Q: The target is a MarR family DNA-binding transcriptional regulator from Microterricola gilva: MGRMTDSLSIELLVAGHRVARLLDGGLRAVGLSAGEAVLLTALGEGALTMGGIMGTLHIGGSTATSLVTRLERAGLVTKTRNPEDARSYIVEVTDAGRAAGETARAAFGAIDRELGAAGQTAIAGHRSLMARLAALAPALD

The starting design is an 83-residue minibinder: SKIFKPFDKLFPSGQPFGPSAALAIIAAMVSMVTKRSLNEDEVFEIAEELLKKVPKPYTYENIKKVAEEWAEKNGDKYPELSQ

Co-folded model of the target and the binder:
């Protein structure tokens, strides 16, 4: 077994769990999972197709459908049929969804302010690693 | 104020929040008023000052009252950047 602290990919997976736990206080206030909070934050920039959601969040179709369905049941998003592709939906926030998304963004912002104290060199290094990760082709399907 | 009406159904009446959740709710309300006029640090600076004015317990009702008073006094300072 390799050392976990020496593996960047393992560290990133664990970091996601740590961020999710830190969000618990703020996300508990709006009853959102971390995935739902990320989706609402993305939709705050404008409506997305289901494909746009999958691409923006880097998640599979079944995960995207599950998140959208839960948010729709909570009254936080609506779906309308995509006029350019009848097999696809356009998803957008409701007024309540925008308020929930702003609350989620503030919870992320509190963490971001703490991480920002590490300084610009650390942030630039992180951004460089994320860019290299984004350039990798995923294992498809 | 009607700008905060979308928050009304998100939070249980009378239930107190901890300081972190209260801060997040206030920052969200400030962001709704200031839109794109302020960056995140500036929003949090306002939100932290407003939290000091919220009487305990930090219920949604107590938070909203402080945020509404602030928005009434300051909302005109933050017009949308586009017409």
């Amino acid at each position: 077994m390799g050392r976990m602290t020496d593996s960047l990919s393992i560290e990133l997976l664990v970091a996601g769990h740590r961020v999710a736990r830190l969000l618990d206080g703020g996300l508990r206030a709006v009853g959102l999972s971390a995935g739902e909070a990320v989706l609402l934050t993305a939709l705050g920039e404008g409506a997305l197709t289901m494909g746009g959601i999958m691409g923006t969040l880097h998640i599979g179709g079944s995960t995207a459908t599950s998140l959208v369905t839960r948010l729709e049941r909570a009254g936080l998003v609506t779906k309308t049929r995509n006029p350019e592709d009848a097999r696809s939906y356009i998803v957008e926030v409701t007024d309540a969804g925008r308020a929930a998304g702003e609350t989620a963004r503030a919870a992320f912002g509190a963490i971001d302010r703490e991480l920002g104290a590490a300084g610009q060199t650390a942030i630039a290094g992180h951004r460089s690693l994320m860019a290299r990760l984004a350039a990798l082709a995923p294992a498809l399907d | 104020s009607k700008i905060f009406k979308p928050f009304d159904k998100l939070f249980p009446s009378g239930q107190p929040f901890g300081p972190s959740a209260a801060l997040a709710i206030i920052a969200a309300m400030v962001s709704m008023v200031t839109k794109r006029s302020l960056n995140e640090d500036e929003v949090f600076e306002i939100a932290e000052e407003l939290l000091k004015k919220v009487p305990k317990p930090y219920t949604y009702e107590n938070i909203k009252k402080v945020a509404e008073e602030w928005a009434e006094k300051n909302g005109d300072k933050y017009p949308e950047l586009s017409q």

How does it sit?

A: All structures and binding effects here are computed, not measured. The binder lies mainly along an alanine-rich target helix running from Asp95 to Arg113. Binder Phe11 and Phe17 also reach target Ala29, and binder Arg36 forms a salt bridge with target Glu45.

Q: With binder Phe11 to Gly and Arg36 to Phe, is the complex more or less stable?

A: Far less stable, by prediction. Phe11 covers target Ala29 and Val30, and Arg36 pairs with target Glu45. The variant cannot be placed reliably, plausibly because it gives up both a hydrophobic contact and a charge pair.

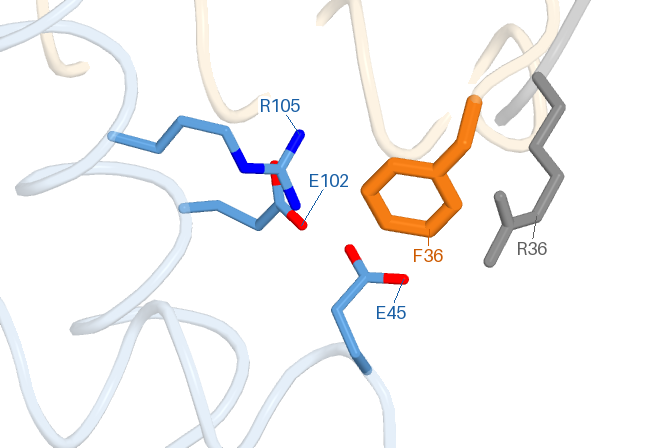
Arg36 to Phe overlaid on the earlier pose, with the old side chain gray, the new orange, and target Glu45, Glu102 and Arg105 blue. These views use one predicted model apiece and draw its polar contacts as dashes; the text follows the consensus of the predictions, so the two can differ.

Q: Which way does affinity move with Ala24 to Pro and Phe44 to Tyr?

A: Predicted affinity falls sharply, with no dependable binding mode. Ala24 grazes the target helix, while Phe44 lies over target Ala106, Gly109, Ala110 and Arg113. Proline may distort the binder's second helix, and tyrosine's hydroxyl may suit that largely nonpolar patch poorly.

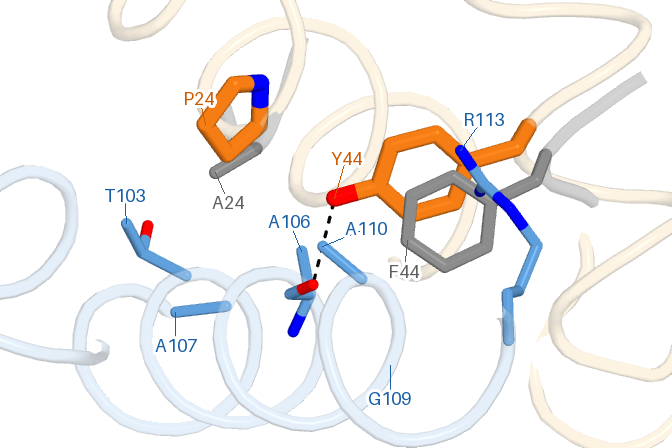
Ala24 to Pro and Phe44 to Tyr, with target Ala106, Ala107, Gly109 and Ala110.

Q: What do Phe11 to Asp and Phe44 to Gln do to binding?

A: They greatly impair predicted binding and leave the docking uncertain. Both rings rest against target alanines, where polar replacements would probably shed water with little in return.

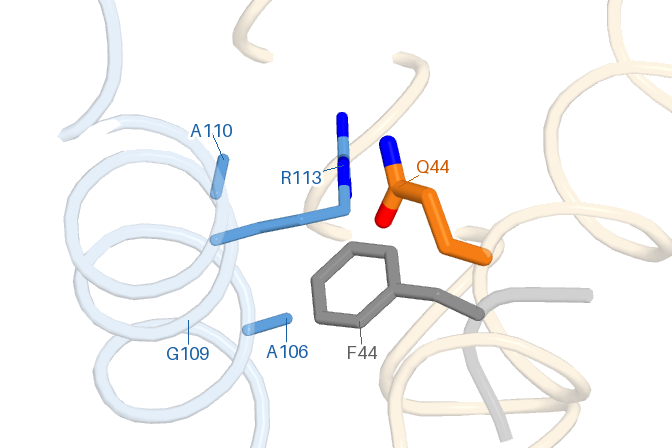
Phe44 to Gln, with target Ala106, Gly109, Ala110 and Arg113.

Q: Do Lys9 to Trp and Phe11 to Leu weaken or strengthen the grip?

A: They weaken the modelled grip. Trp9 settles against target Ala96, which lysine only brushes, but the smaller Leu11 scarcely reaches target Ala29 and Val30. Binder Arg36 also nears the like-charged target Arg105. These costs seem to outweigh the gain.

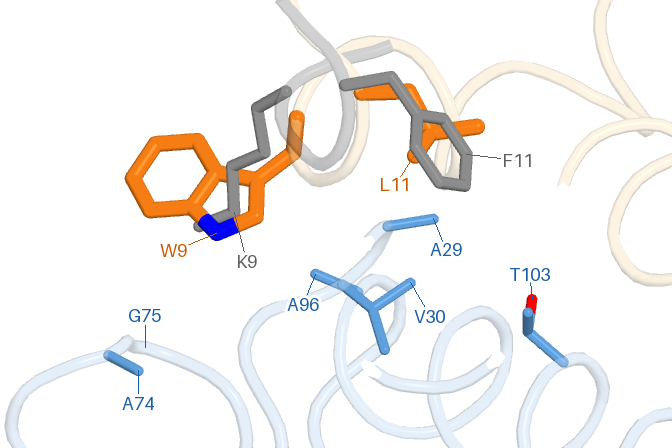
Lys9 to Trp and Phe11 to Leu, with target Ala29, Val30 and Ala96.

Q: Should I expect Ala28 to Gln and Arg36 to Lys to change binding?

A: Expect a large change for the worse, with no trustworthy placement. Ala28 sits against target Glu102 and Thr103, where glutamine may not fit. Lysine keeps the charge but may not reproduce arginine's bridge to target Glu45.

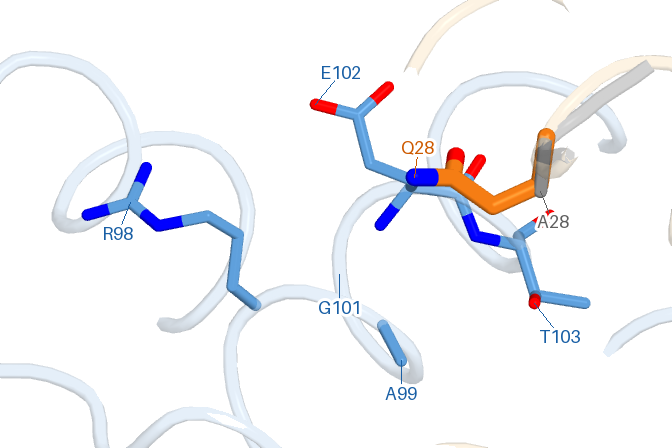
Ala28 to Gln overlaid on the earlier pose, with target Ala99, Glu102 and Thr103.

Q: Would Phe17 to Tyr and Glu40 to Gln make it bind any differently?

A: Yes, more strongly in the prediction, so this becomes the current lead. Tyr17 keeps the contact with target Ala29. Gln40 still meets target Gly109 but no longer puts a negative charge beside target Asp112. Relieved repulsion is a likely reason, though the trial isolates neither substitution.

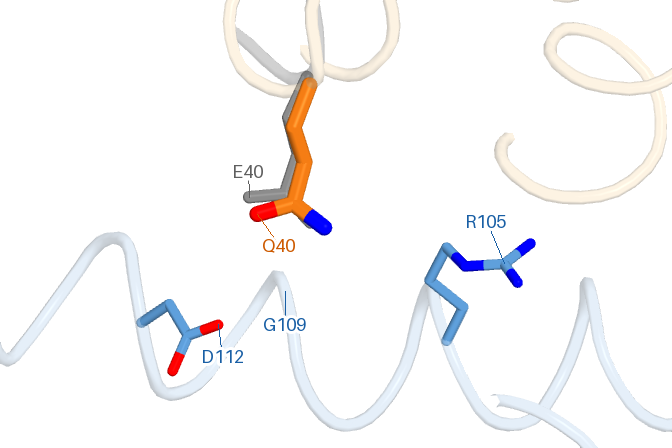
Glu40 to Gln, with target Arg105, Gly109 and Asp112.

Q: If Ala28 to Met and Phe44 to Ile go into that lead, is the complex more or less stable?

A: Much less stable, as computed, and its arrangement is unresolved. Methionine may crowd target Glu102 and Thr103, while branched isoleucine probably cannot match a flat ring over target Gly109 and Ala110.

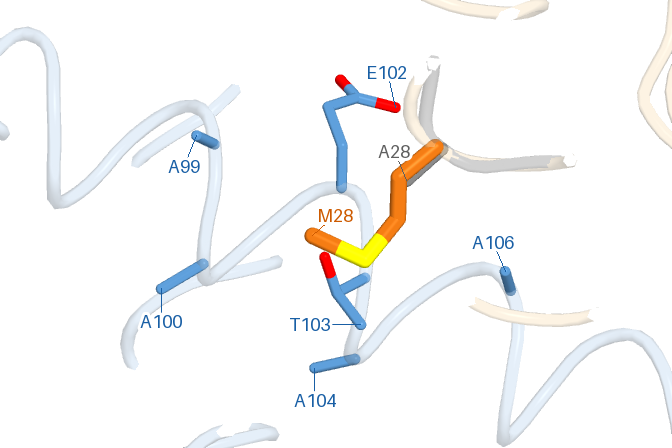
Ala28 to Met overlaid on the earlier pose, with target Glu102, Thr103 and Ala106.

Q: Where does affinity go with Ala28 to Tyr and Gln40 to Pro?

A: Steeply downward, in a prediction that finds no convincing fit. Tyrosine is probably too bulky against target Glu102 and Thr103, and proline may disturb the binder's third helix where Gln40 meets target Gly109.

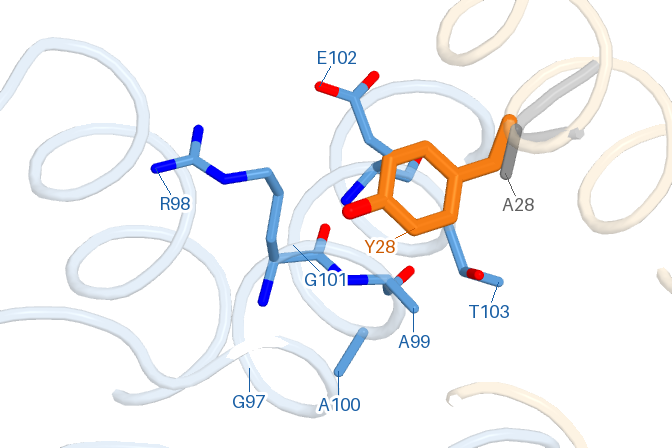
Ala28 to Tyr overlaid on the earlier pose, with target Arg98, Ala99, Glu102 and Thr103.

Q: Explain what Phe7 to Leu and Phe44 to Met do.

A: They severely impair computed binding, leaving the binder's position in doubt. Phe7 covers target Ala99, and Phe44 the patch around target Gly109. Both replacements are hydrophobic, which suggests that shape matters at one or both sites.

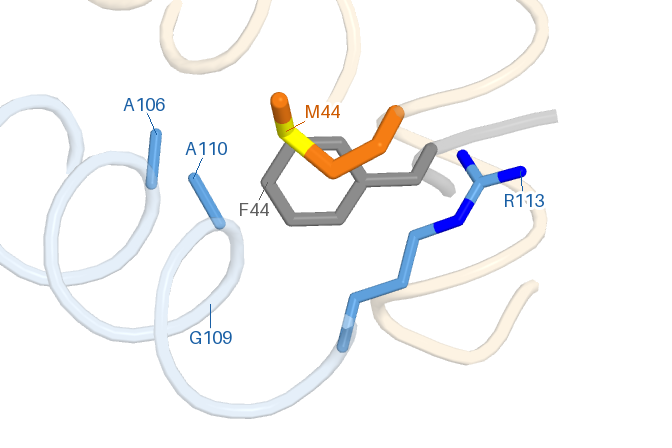
Phe44 to Met, with target Ala106, Gly109, Ala110 and Arg113.

Q: Do Ala28 to Gly and Met32 to Phe loosen or tighten the grip?

A: They tighten the predicted grip, and both carry forward. Gly28 only skims target Glu102 and Thr103, but Phe32 spreads across target Arg98, Ala99 and Glu102, where methionine in the previous lead meets just Glu102. That glutamate also gains a hydrogen bond from binder Ser31 and a salt bridge from binder Arg36. Glycine may make room for the ring to settle.

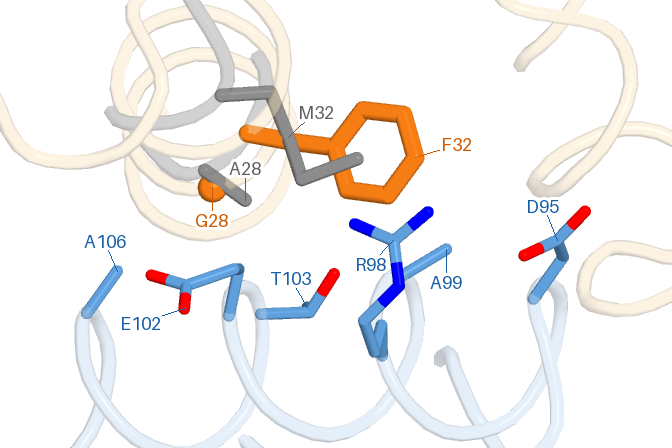
Ala28 to Gly and Met32 to Phe, with target Arg98, Ala99, Glu102 and Thr103.

Q: Should Leu10 to Phe and Arg36 to Leu leave binding intact or change it?

A: Expected binding is far worse than the current lead's, with no clear docking. Leu10 fits against target Ala99 and Ala100, where a ring may be too large. Leucine at 36 cannot keep the salt bridges to target Glu45 and Glu102.

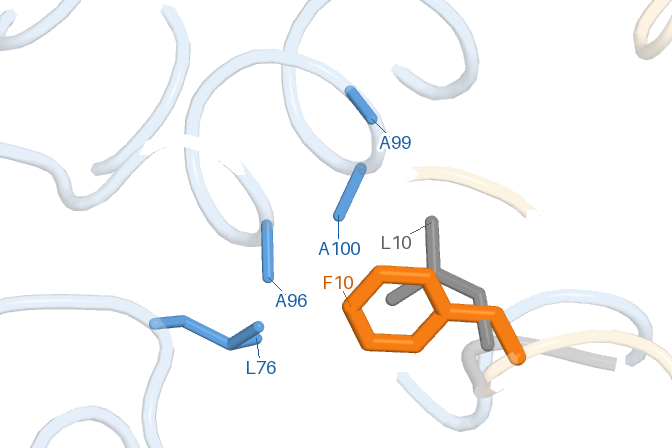
Leu10 to Phe, with target Leu76, Ala96, Ala99 and Ala100.

Q: Would it bind differently with Phe7 to His and Ala27 to Gln?

A: Yes, more weakly, as modelled. His7 still meets target Ala99, and Gln27 makes fuller contact with target Ala106. However, binder Phe32 and Arg36 lose packing against target Glu102, binder Gln40 leaves target Gly109, and binder Lys35 approaches the like-charged target Arg98. The binder may be shifting in its seat.

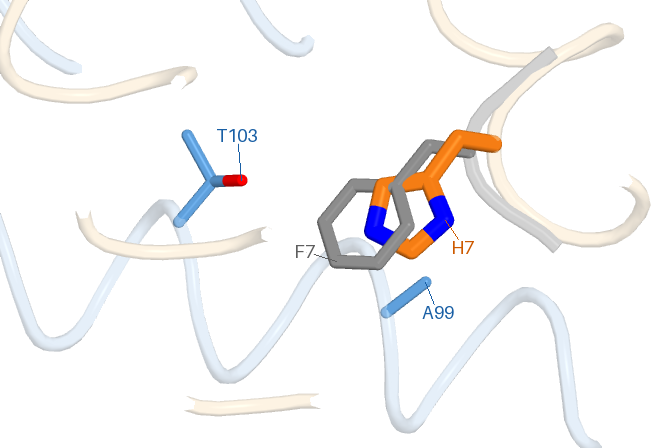
Phe7 to His, with target Ala99 and Thr103.

Q: Do Phe32 to Arg and Glu48 to Asp make the complex more or less stable?

A: Less stable, by prediction. Arg32 bridges to target Asp95 and Glu102, and Asp48 keeps the bridge to target Arg113. Yet the ring's contacts with target Arg98 and Ala99 vanish, and binder Ser31 and Arg36 let go of Glu102. The new charge pairs apparently do not repay those losses.

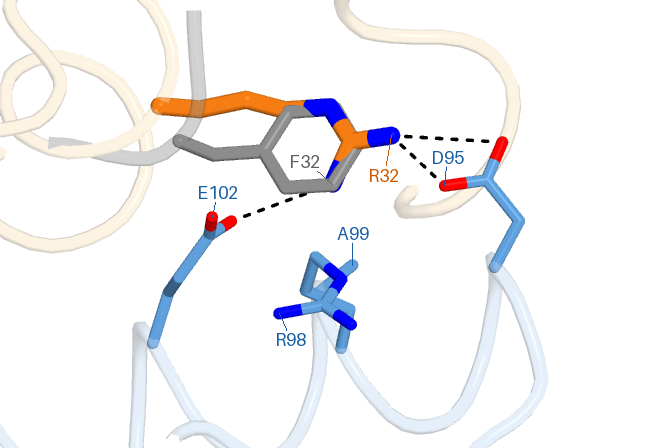
Phe32 to Arg, with target Asp95, Arg98, Ala99 and Glu102.

Q: Which way does affinity move with Leu10 to Ile and Arg36 to Asn?

A: Computed affinity moves downward. Ile10 retains the contacts with target Ala99 and Ala100, whereas the short, neutral Asn36 holds nothing steadily. Losing the bridges to target Glu45 and Glu102 is the likelier cause.

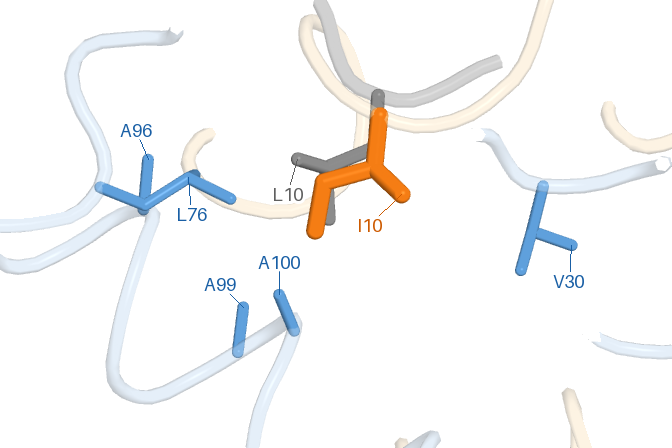
Leu10 to Ile, with target Val30, Leu76, Ala99 and Ala100.

Q: What do Ala24 to Val and Glu61 to Lys do to binding?

A: They enhance predicted binding, and both join the current lead. Val24 covers target Ala106 as well as Ala107, perhaps filling spare space. Binder Lys9 gains packing against target Ala96, while binder Arg36 loses it against target Glu102. Position 61 has no lasting target contact before or after, so contacts cannot explain any part it plays.

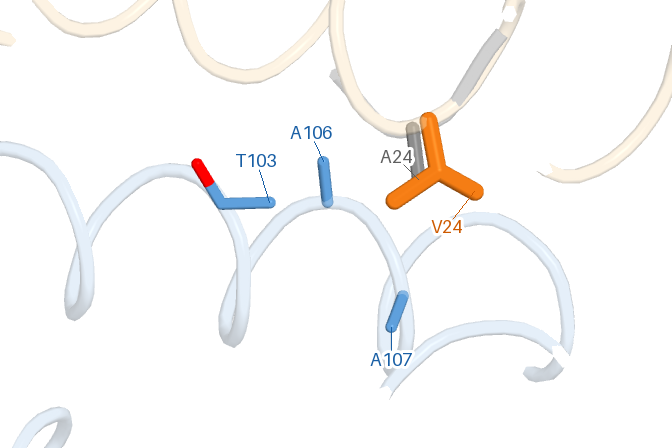
Ala24 to Val, with target Thr103, Ala106 and Ala107.

Q: Do Pro6 to Ala and Arg36 to Trp weaken or strengthen the grip?

A: They weaken the expected grip. Ala6 meets target Asp95 as proline does, but Trp36 merely brushes target Arg105 and forfeits the bridge to target Glu45. A new contact between binder Ile25 and target Ala29 apparently cannot compensate.

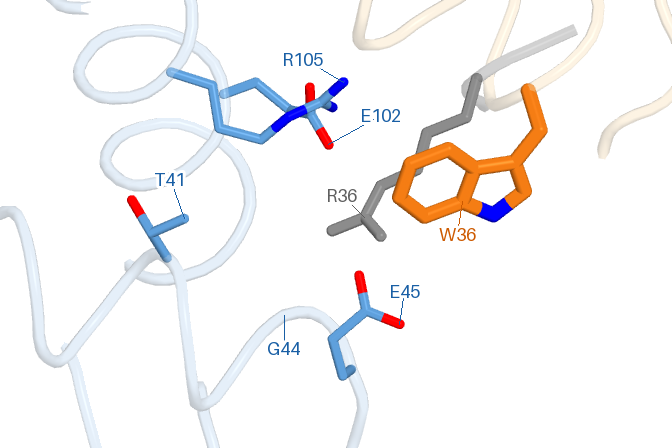
Arg36 to Trp, with target Glu45, Glu102 and Arg105.

Q: Which design is best overall?

A: The one combining Phe17 to Tyr, Ala24 to Val, Ala28 to Gly, Met32 to Phe, Glu40 to Gln and Glu61 to Lys. It has a confidently modelled interface and is predicted to bind far better than the start: SKIFKPFDKLFPSGQPYGPSAALVIIAGMVSFVTKRSLNQDEVFEIAEELLKKVPKPYTYKNIKKVAEEWAEKNGDKYPELSQ

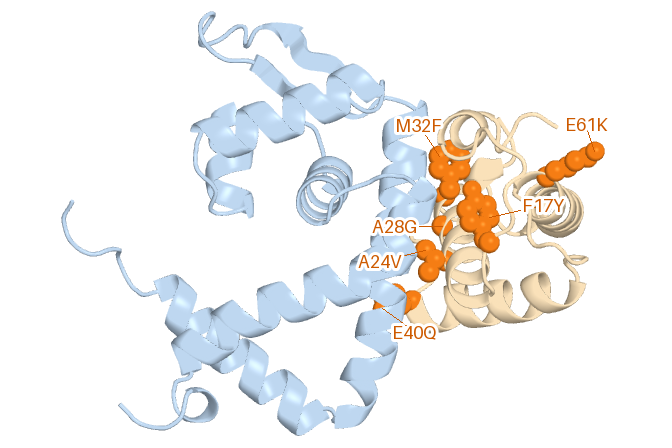
The final complex, with the target pale blue, the binder pale orange and the substituted side chains as orange spheres.

Q: What does this target want from a binder?

A: The predictions favor well-fitted hydrophobic side chains over its small residues: binder Phe44 over target Gly109 and Ala110, Phe11 over target Ala29 and Val30, Phe7 and Leu10 around target Ala99, and Val24 against target Ala106 and Ala107. They favor a tiny residue at binder position 28 alongside Phe32, and neutral Gln40 near target Asp112. Binder Arg36, Glu48 and Ser31 supply polar links to target Glu45, Arg113 and Glu102, respectively.

They disfavor bulk at 28, proline at 24 or 40, and every tried replacement of Phe7, Leu10, Phe11, Arg36 or Phe44, even conservative ones. Because the substitutions come in pairs, each single-position preference remains an inference.